Student: How does a minibinder grip a mostly helical surface where leucines, which favor burial, lie among charged and polar groups that need partners or water? My target is a STAS domain-containing protein from Gammaproteobacteria.

Target: MFGNEWMTTHMAESITYQLEKFSDISKAESLHEKLESYLNDGVNVSIDASQVERIDTSAMQILLSLFATMEKQHMQYSISNPSEPFVKAASLLGVSEFLKLQH

Starting binder: MSLKEKLVEIAEEIVEEEGLSPFDFNTTLEFIKLFNEKMLELFKEEPELKKEYEELVEEEKMQSGSGIDEDGRLVILRRKDGEWEIVSVSKLSQ

In silico complex, binder last:
């Protein structure tokens, strides 16, 4: 967090990160690295899941860990515009409530 | 001890001894890797548990067909009512 002091006055803003169409294990490290930069910068995050056609359990676990960590740090997070495949995957995995999915 | 209990024990060991939580963003990748290694090691020692794992995946499989990469399965754990619960099972490719 040290190098992000100039970002402190902007911490009320959020960044939208758009999940790729296919979020699988081969992309788990790159997904983690990108989201890590937001977490380190103290930026609130909106995850746009509108393009998701397939998401595997590794990507879902990374999202769960991000949100749990942001919750502990009192940061704001959400899933925006979740696609039907995303909603169905979250429902099948039993994590819809944890991810704050609506309706 | 059942497979589910052994998998929870592995997860608890990783959290307690290695300090790697699946619900901490900074440690979840290391947790996933180590959990997979320990699970594969368990299956080498107790091959009957591998079959039980496959049956567990089938029993828990409300995930069939919907955006889940069958090559990259991993155990997803959550904490419910003070206890660890297996939500899904998967393994990481190396």
């Amino acid at each position: 967090m040290f190098g992000n002091e100039w970002m402190t006055t902007h911490m009320a803003e959020s960044i939208t990160y758009q999940l790729e169409k296919f979020s699988d294990i081969s992309k788990a490290e790159s997904l983690h690295e990108k989201l890590e930069s937001y977490l380190n910068d103290g930026v609130n995050v909106s995850i746009d899941a509108s393009q998701v056609e397939r998401i595997d359990t590794s990507a879902m676990q990374i999202l769960l860990s991000l949100f749990a960590t942001m919750e502990k740090q009192h940061m704001q997070y959400s899933i925006s515009n979740p696609s039907e495949p995303f909603v169905k995957a979250a429902s099948l995995l039993g994590v819809s409530e944890f991810l704050k999915l609506q309706h | 001890m059942s497979l589910k209990e052994k998998l929870v024990e592995i997860a608890e060991e990783i959290v307690e001894e290695e300090g790697l939580s699946p619900f901490d963003f900074n440690t979840t990748l290391e947790f996933i890797k180590l959990f997979n290694e320990k699970m594969l090691e368990l299956f080498k020692e107790e091959p009957e548990l591998k079959k039980e794992y496959e049956e567990l995946v089938e029993e828990e499989k409300m995930q069939s067909g919907s955006g889940i990469d069958e090559d990259g399965r991993l155990v997803i754990l959550r904490r419910k009512d003070g206890e660890w619960e297996i939500v899904s099972v998967s393994k990481l490719s190396q």

Tutor: It needs to match both kinds of chemistry. Every structure here, and every gain, loss or tie in binding, is a computational estimate rather than a measurement.

Student: Give me a call on R73Y: keep, cut, or indifferent?

Tutor: Keep; predicted binding improves, making this the best design so far. The binder shifts, but neither arginine nor tyrosine at this loop position touches the target steadily, so contacts don't explain the gain.

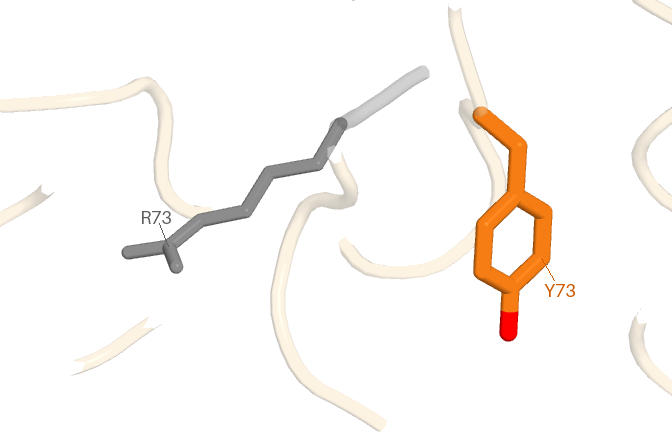
R73Y, with the old side chain gray and the new orange; target residues, blue in close-ups, are too distant to appear. Throughout, dashed lines are the polar contacts of just the one model drawn; some don't hold up in repeat predictions, and the text doesn't count them.

Student: Does F23L+F25Q strengthen the binder's hold?

Tutor: No, predicted binding weakens. Both sit in a loop, where Leu23, like phenylalanine, only grazes the target. Gln25 adds hydrogen bonds but loses packing against the target's Leu35 and Glu36, perhaps a poor trade in a partly greasy pocket.

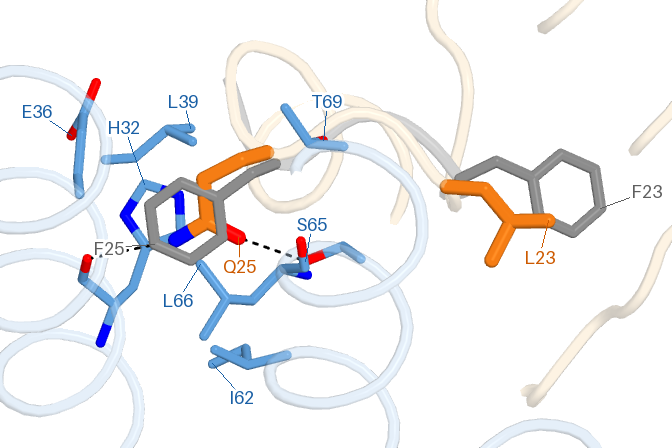
F23L+F25Q near target His32, Leu39, Leu66 and Thr69.

Student: Does L29Y+L74V disrupt association?

Tutor: Yes, in the prediction. In the binder's second helix, Tyr29 leaves target His32 for Ala28 and Glu29, while loop residue Val74 just brushes Thr57 and Ser58. The ring may fit poorly, though either mutation could be responsible.

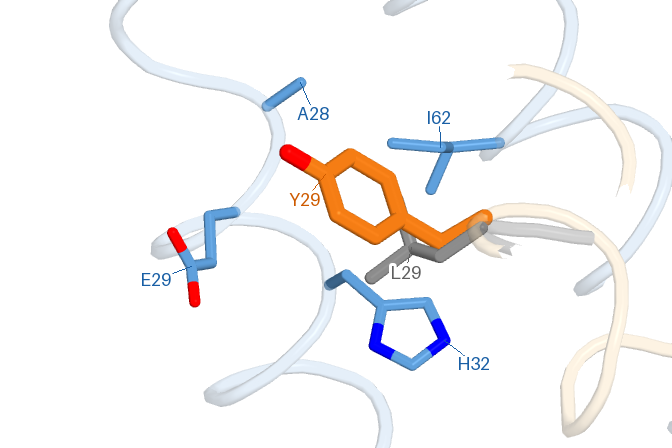
L29Y beside target Ala28, Glu29 and His32.

Student: Is P22G+R78L worth synthesizing for tighter binding?

Tutor: No, it is expected to bind worse. The binder's loop residue Pro22 packs against target Gln61 and hydrogen-bonds to it through the backbone; glycine loses both and may loosen the loop. Strand position 78 has no steady contact either way.

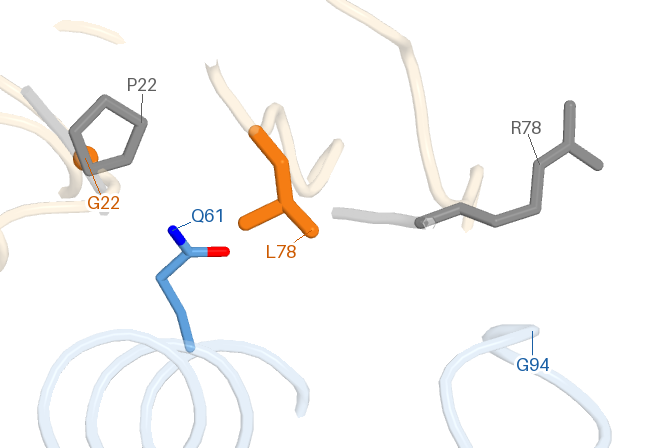
P22G+R78L with target Gln61 and Gly94.

Student: Would L29K+R79A be preferred over the best design so far?

Tutor: No, the existing design is predicted to bind better. Binder Lys29 retains target His32 and adds a salt bridge to Glu29, which may not repay the cost of shedding water. Strand position 79 stays out of contact.

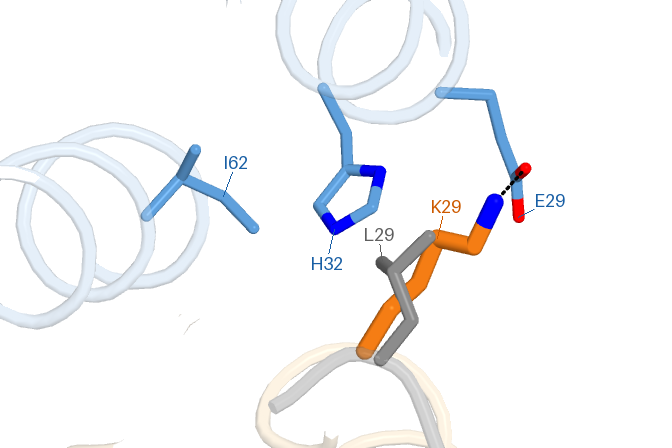
L29K beside target Glu29, His32 and Ile62.

Student: Is binding better after D71L+R78H, or not?

Tutor: Not better; it is computed to be about the same, so neither mutation stays. Loop position 71 and strand position 78 lack steady contacts before and after, although binder Ile68 picks up target Leu93.

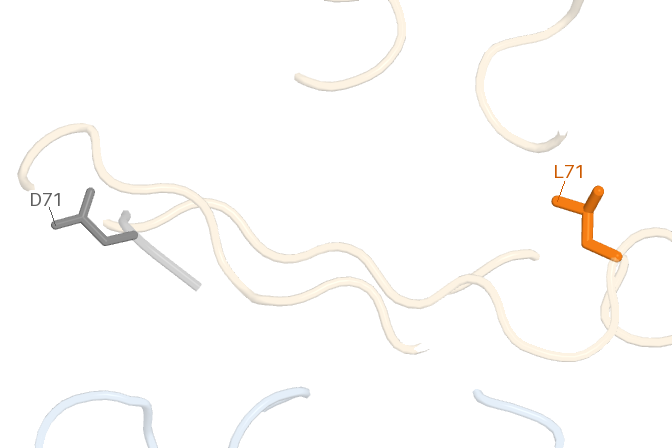
D71L, with no target residue near enough to draw.

Student: What's your call on F25V+D71G?

Tutor: Cut; predicted binding worsens, though the placement is too uncertain to read contacts from. Valine may be too small to replace Phe25, which lies against the target's His32, Leu35, Leu39 and Leu66.

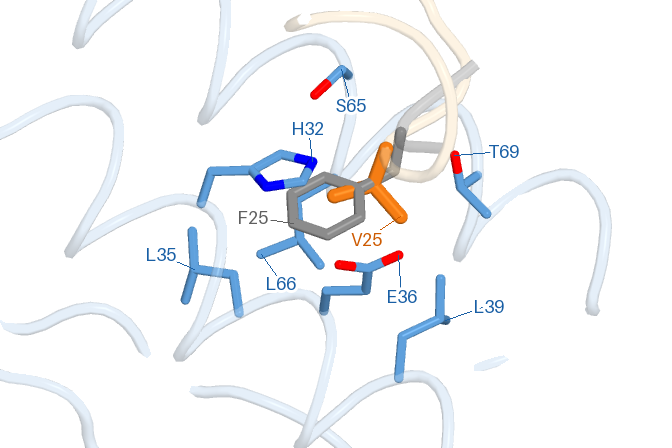
F25V with target His32, Leu35, Leu39 and Leu66.

Student: Does F23M+T28I+V87P strengthen the hold?

Tutor: Yes, predicted binding strengthens, and all three carry forward. Met23 settles against target Ala68 and Phe98, which improves on phenylalanine's glancing touch. In the second helix, Ile28 extends threonine's contact with target Ser65 to Gln61 and Ile62. Loop residue Pro87 newly reaches target Leu93. Added nonpolar packing plausibly helps, but the credit can't be divided.

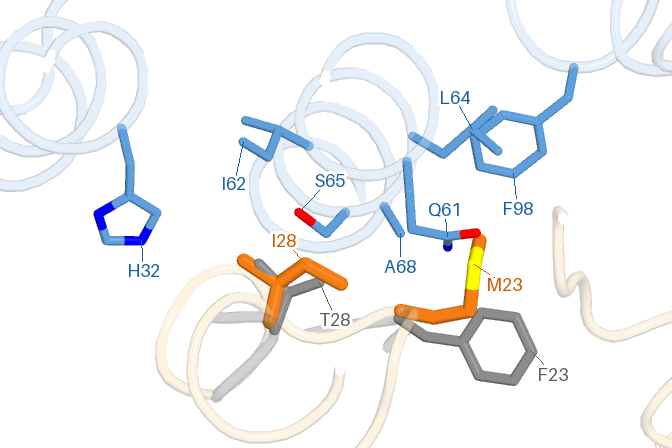
F23M+T28I near target Gln61, Ile62, Ala68 and Phe98.

Student: Does F25I+G67A+L77A disrupt association?

Tutor: Yes, modelled association suffers. Ile25 reaches less of the pocket, losing target Leu35 and Leu39 among others. In the binder's loops, Ala67 trades a backbone hydrogen bond with target Ile55 for packing against Arg54, and Ala77 loses its backbone bond to Gln61. Any of these could contribute.

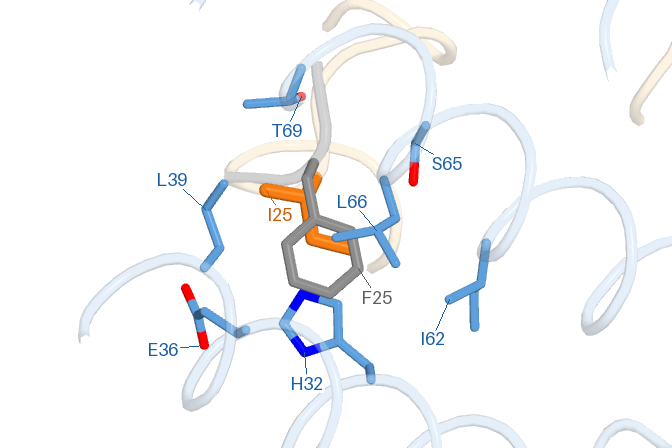
F25I amid target His32, Leu39, Leu66 and Thr69.

Student: Is G67D worth synthesizing?

Tutor: Probably not; predicted binding looks unchanged, and glycine stays. Aspartate gives up the backbone bond to target Ile55 and rests against Arg54, apparently an even exchange.

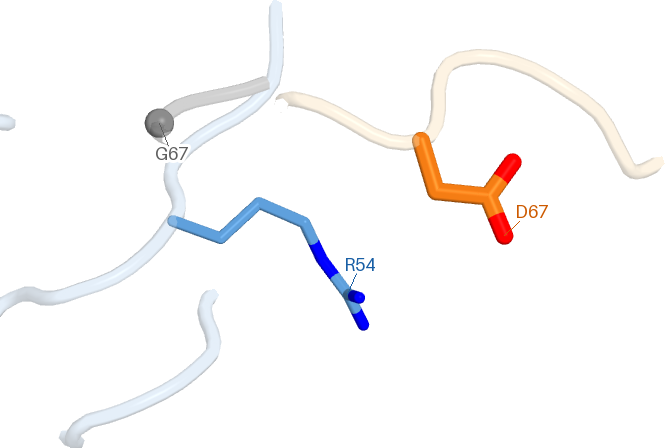
G67D beside target Arg54.

Student: Would G67L+R78V be preferred?

Tutor: Yes, it is predicted to bind better and becomes the best design so far. Leu67 loses that same backbone bond and only skims target Ile55 and Ala89. Val78 swaps arginine's hydrogen bond to the target's Gly94 backbone for packing against Phe98. Binder Tyr73 also gains a backbone bond to target Thr57, so the benefit may be partly indirect.

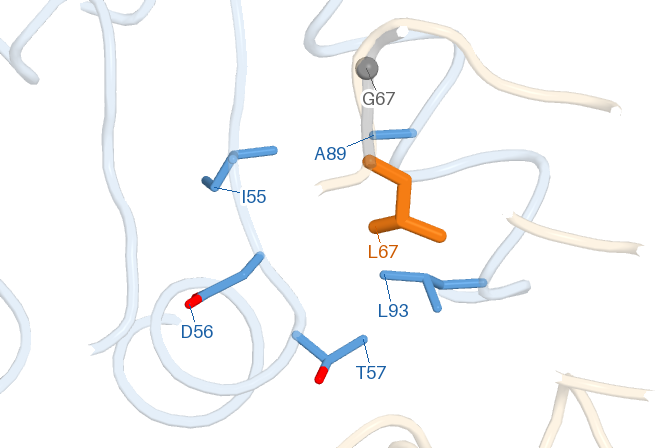
G67L near target Ile55, Thr57 and Ala89.

Student: Is binding better after F25T, or not?

Tutor: Not; the prediction is worse. Threonine keeps the backbone bonds to target His32 and Thr69 and adds a hydrogen bond to His32, but packs only against Leu39 and Thr69. This lone mutation suggests that filling the pocket matters more than an extra polar bond.

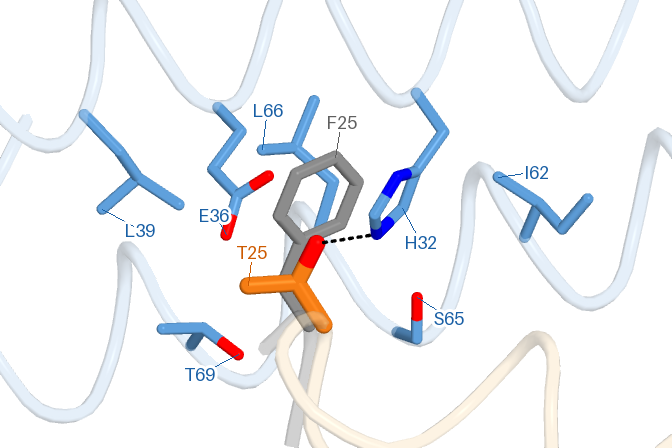
F25T amid target His32, Leu39 and Thr69.

Student: Keep, cut, or indifferent on L67D+L77A?

Tutor: Cut; computed binding worsens. Asp67 loses leucine's light contacts, and binder Phe25 slips off target Ile62. Ala77 retains its backbone bond to target Gln61. Nearby target acids might repel aspartate, but it was tolerated in place of glycine, so the cause is unclear.

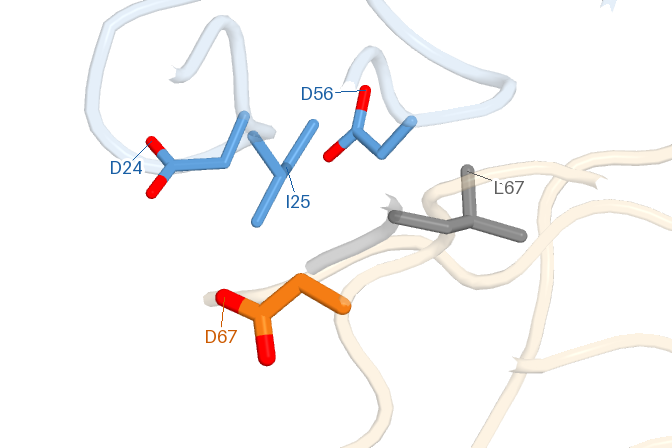
L67D with target Asp24, Ile25 and Asp56.

Student: Does M23E+F25V+L77M strengthen the hold?

Tutor: No, predicted binding gets far weaker. Glu23 exchanges packing against target Ala68 for a salt bridge to Lys72, while Val25 packs against only Leu66 and Thr69. Met77 preserves the backbone bond to target Gln61. Lost nonpolar contact probably outweighs the new charge pair.

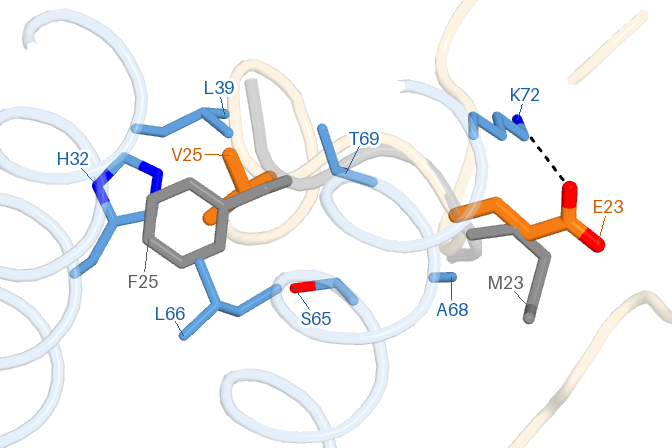
M23E+F25V near target Leu66, Ala68, Thr69 and Lys72.

Student: Does E60D+S88L disrupt association?

Tutor: Yes, it is predicted to. Binder Glu60, in the third helix, and Ser88, in a loop, lightly touch target Leu92; neither replacement does. The binder shifts and its Ile28 leaves target Gln61 and Ile62, which may matter more.

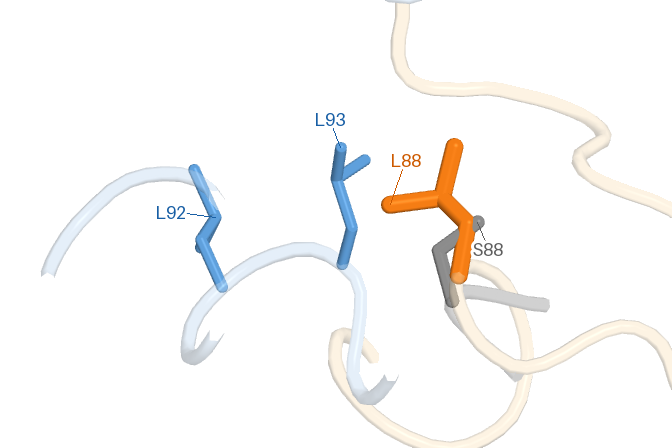
S88L near target Leu92 and Leu93.

Student: Is F25V+L29E worth synthesizing?

Tutor: No, expect weaker binding. Valine again underfills the pocket. The binder's new Glu29 loses leucine's packing against target His32 and Ile62 and sits near the target's own Glu29, where like charges probably repel.

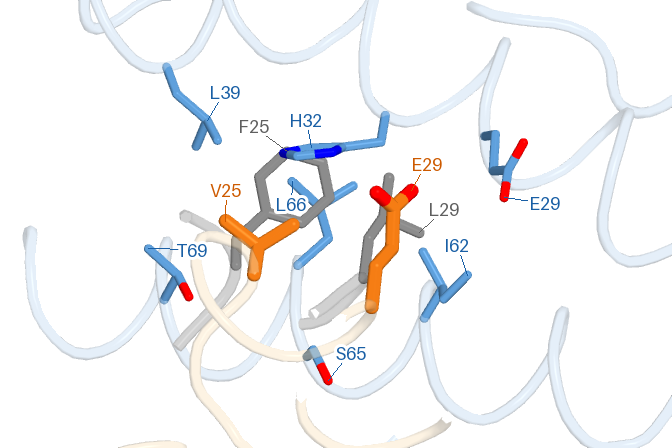
F25V+L29E near target Glu29, His32 and Ile62.

Student: Would F25L+D69S+L74A be preferred?

Tutor: No, it is predicted to bind far worse. Leu25 keeps much of the pocket but loses packing with target Ile62, Ser65 and Thr69. In the binder's loop, Ser69 escapes a like charge, target Asp56, but forfeits aspartate's hydrogen bonds to Thr57. Ala74 touches that threonine without leucine's backbone bond. Weakening two patches together may explain the large drop.

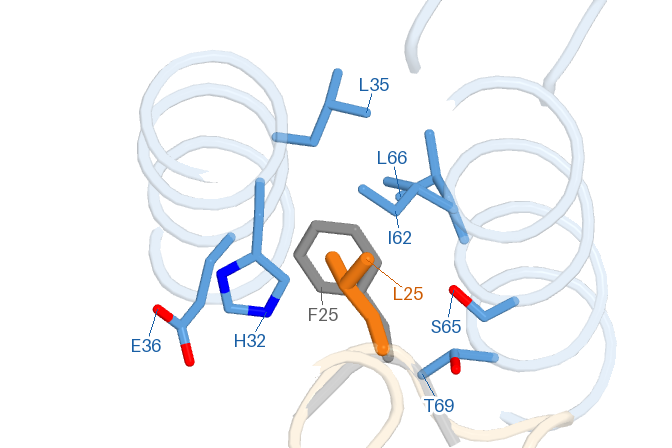
F25L amid target His32, Leu35, Ile62 and Leu66.

Student: Is binding better after I32Q+L74S, or not?

Tutor: Better, yes, by prediction, and both stay. In the binder's second helix, Gln32 replaces isoleucine's packing against target Gln61 with packing and a hydrogen bond at Ser58's backbone. Ser74 keeps the backbone bond to target Thr57 and adds one through its side chain. Polar partners seem to suit this patch, though neither mutation is tested alone.

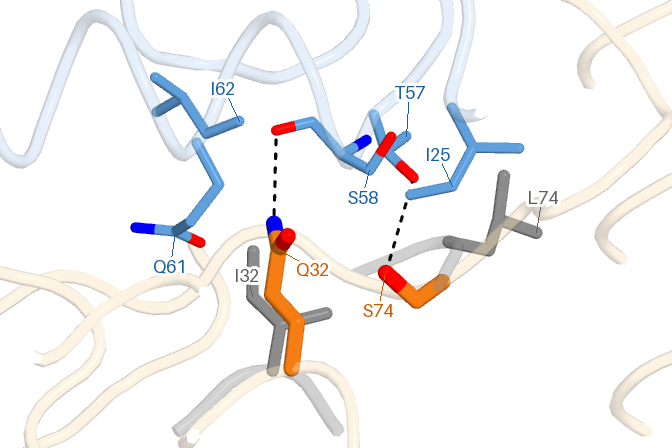
I32Q+L74S near target Thr57, Ser58 and Gln61.

Student: Which design comes out best overall?

Tutor: That one, combining R73Y+F23M+T28I+V87P+G67L+R78V+I32Q+L74S. It is predicted to bind far better than the start, with a confidently modelled interface.

Final binder: MSLKEKLVEIAEEIVEEEGLSPMDFNTILEFQKLFNEKMLELFKEEPELKKEYEELVEEEKMQSGSLIDEDGYSVILVRKDGEWEIPSVSKLSQ

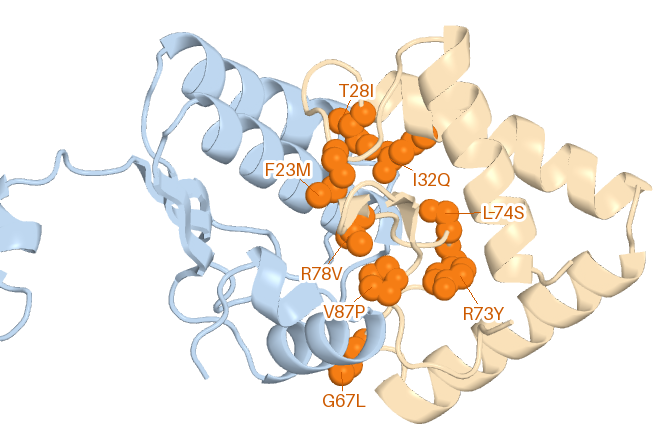
The final complex, with the target pale blue, the binder pale orange and changed side chains as orange spheres.

Student: What does this target want from a binder?

Tutor: The predictions favor phenylalanine at binder position 25, filling the pocket lined by target His32, Leu35, Leu39, Leu66 and Thr69. Around it, they favor Pro22 and nonpolar Met23, Ile28 and Leu29, covering the target's Gln61, Ile62, Leu64 and Ala68. Binder Ile68 and Ile76 pack against target Leu93, and binder residues 88 and 89 make backbone bonds with Leu93 and Leu92. At target Thr57 and Ser58, they favor neutral hydrogen-bonding partners such as binder Ser74 and Gln32.

Avoid shrinking Phe25 or trading nonpolar side chains for charges at binder positions 23 and 29. Every such variant is predicted to bind worse, even with a new salt bridge, although most also carry other mutations.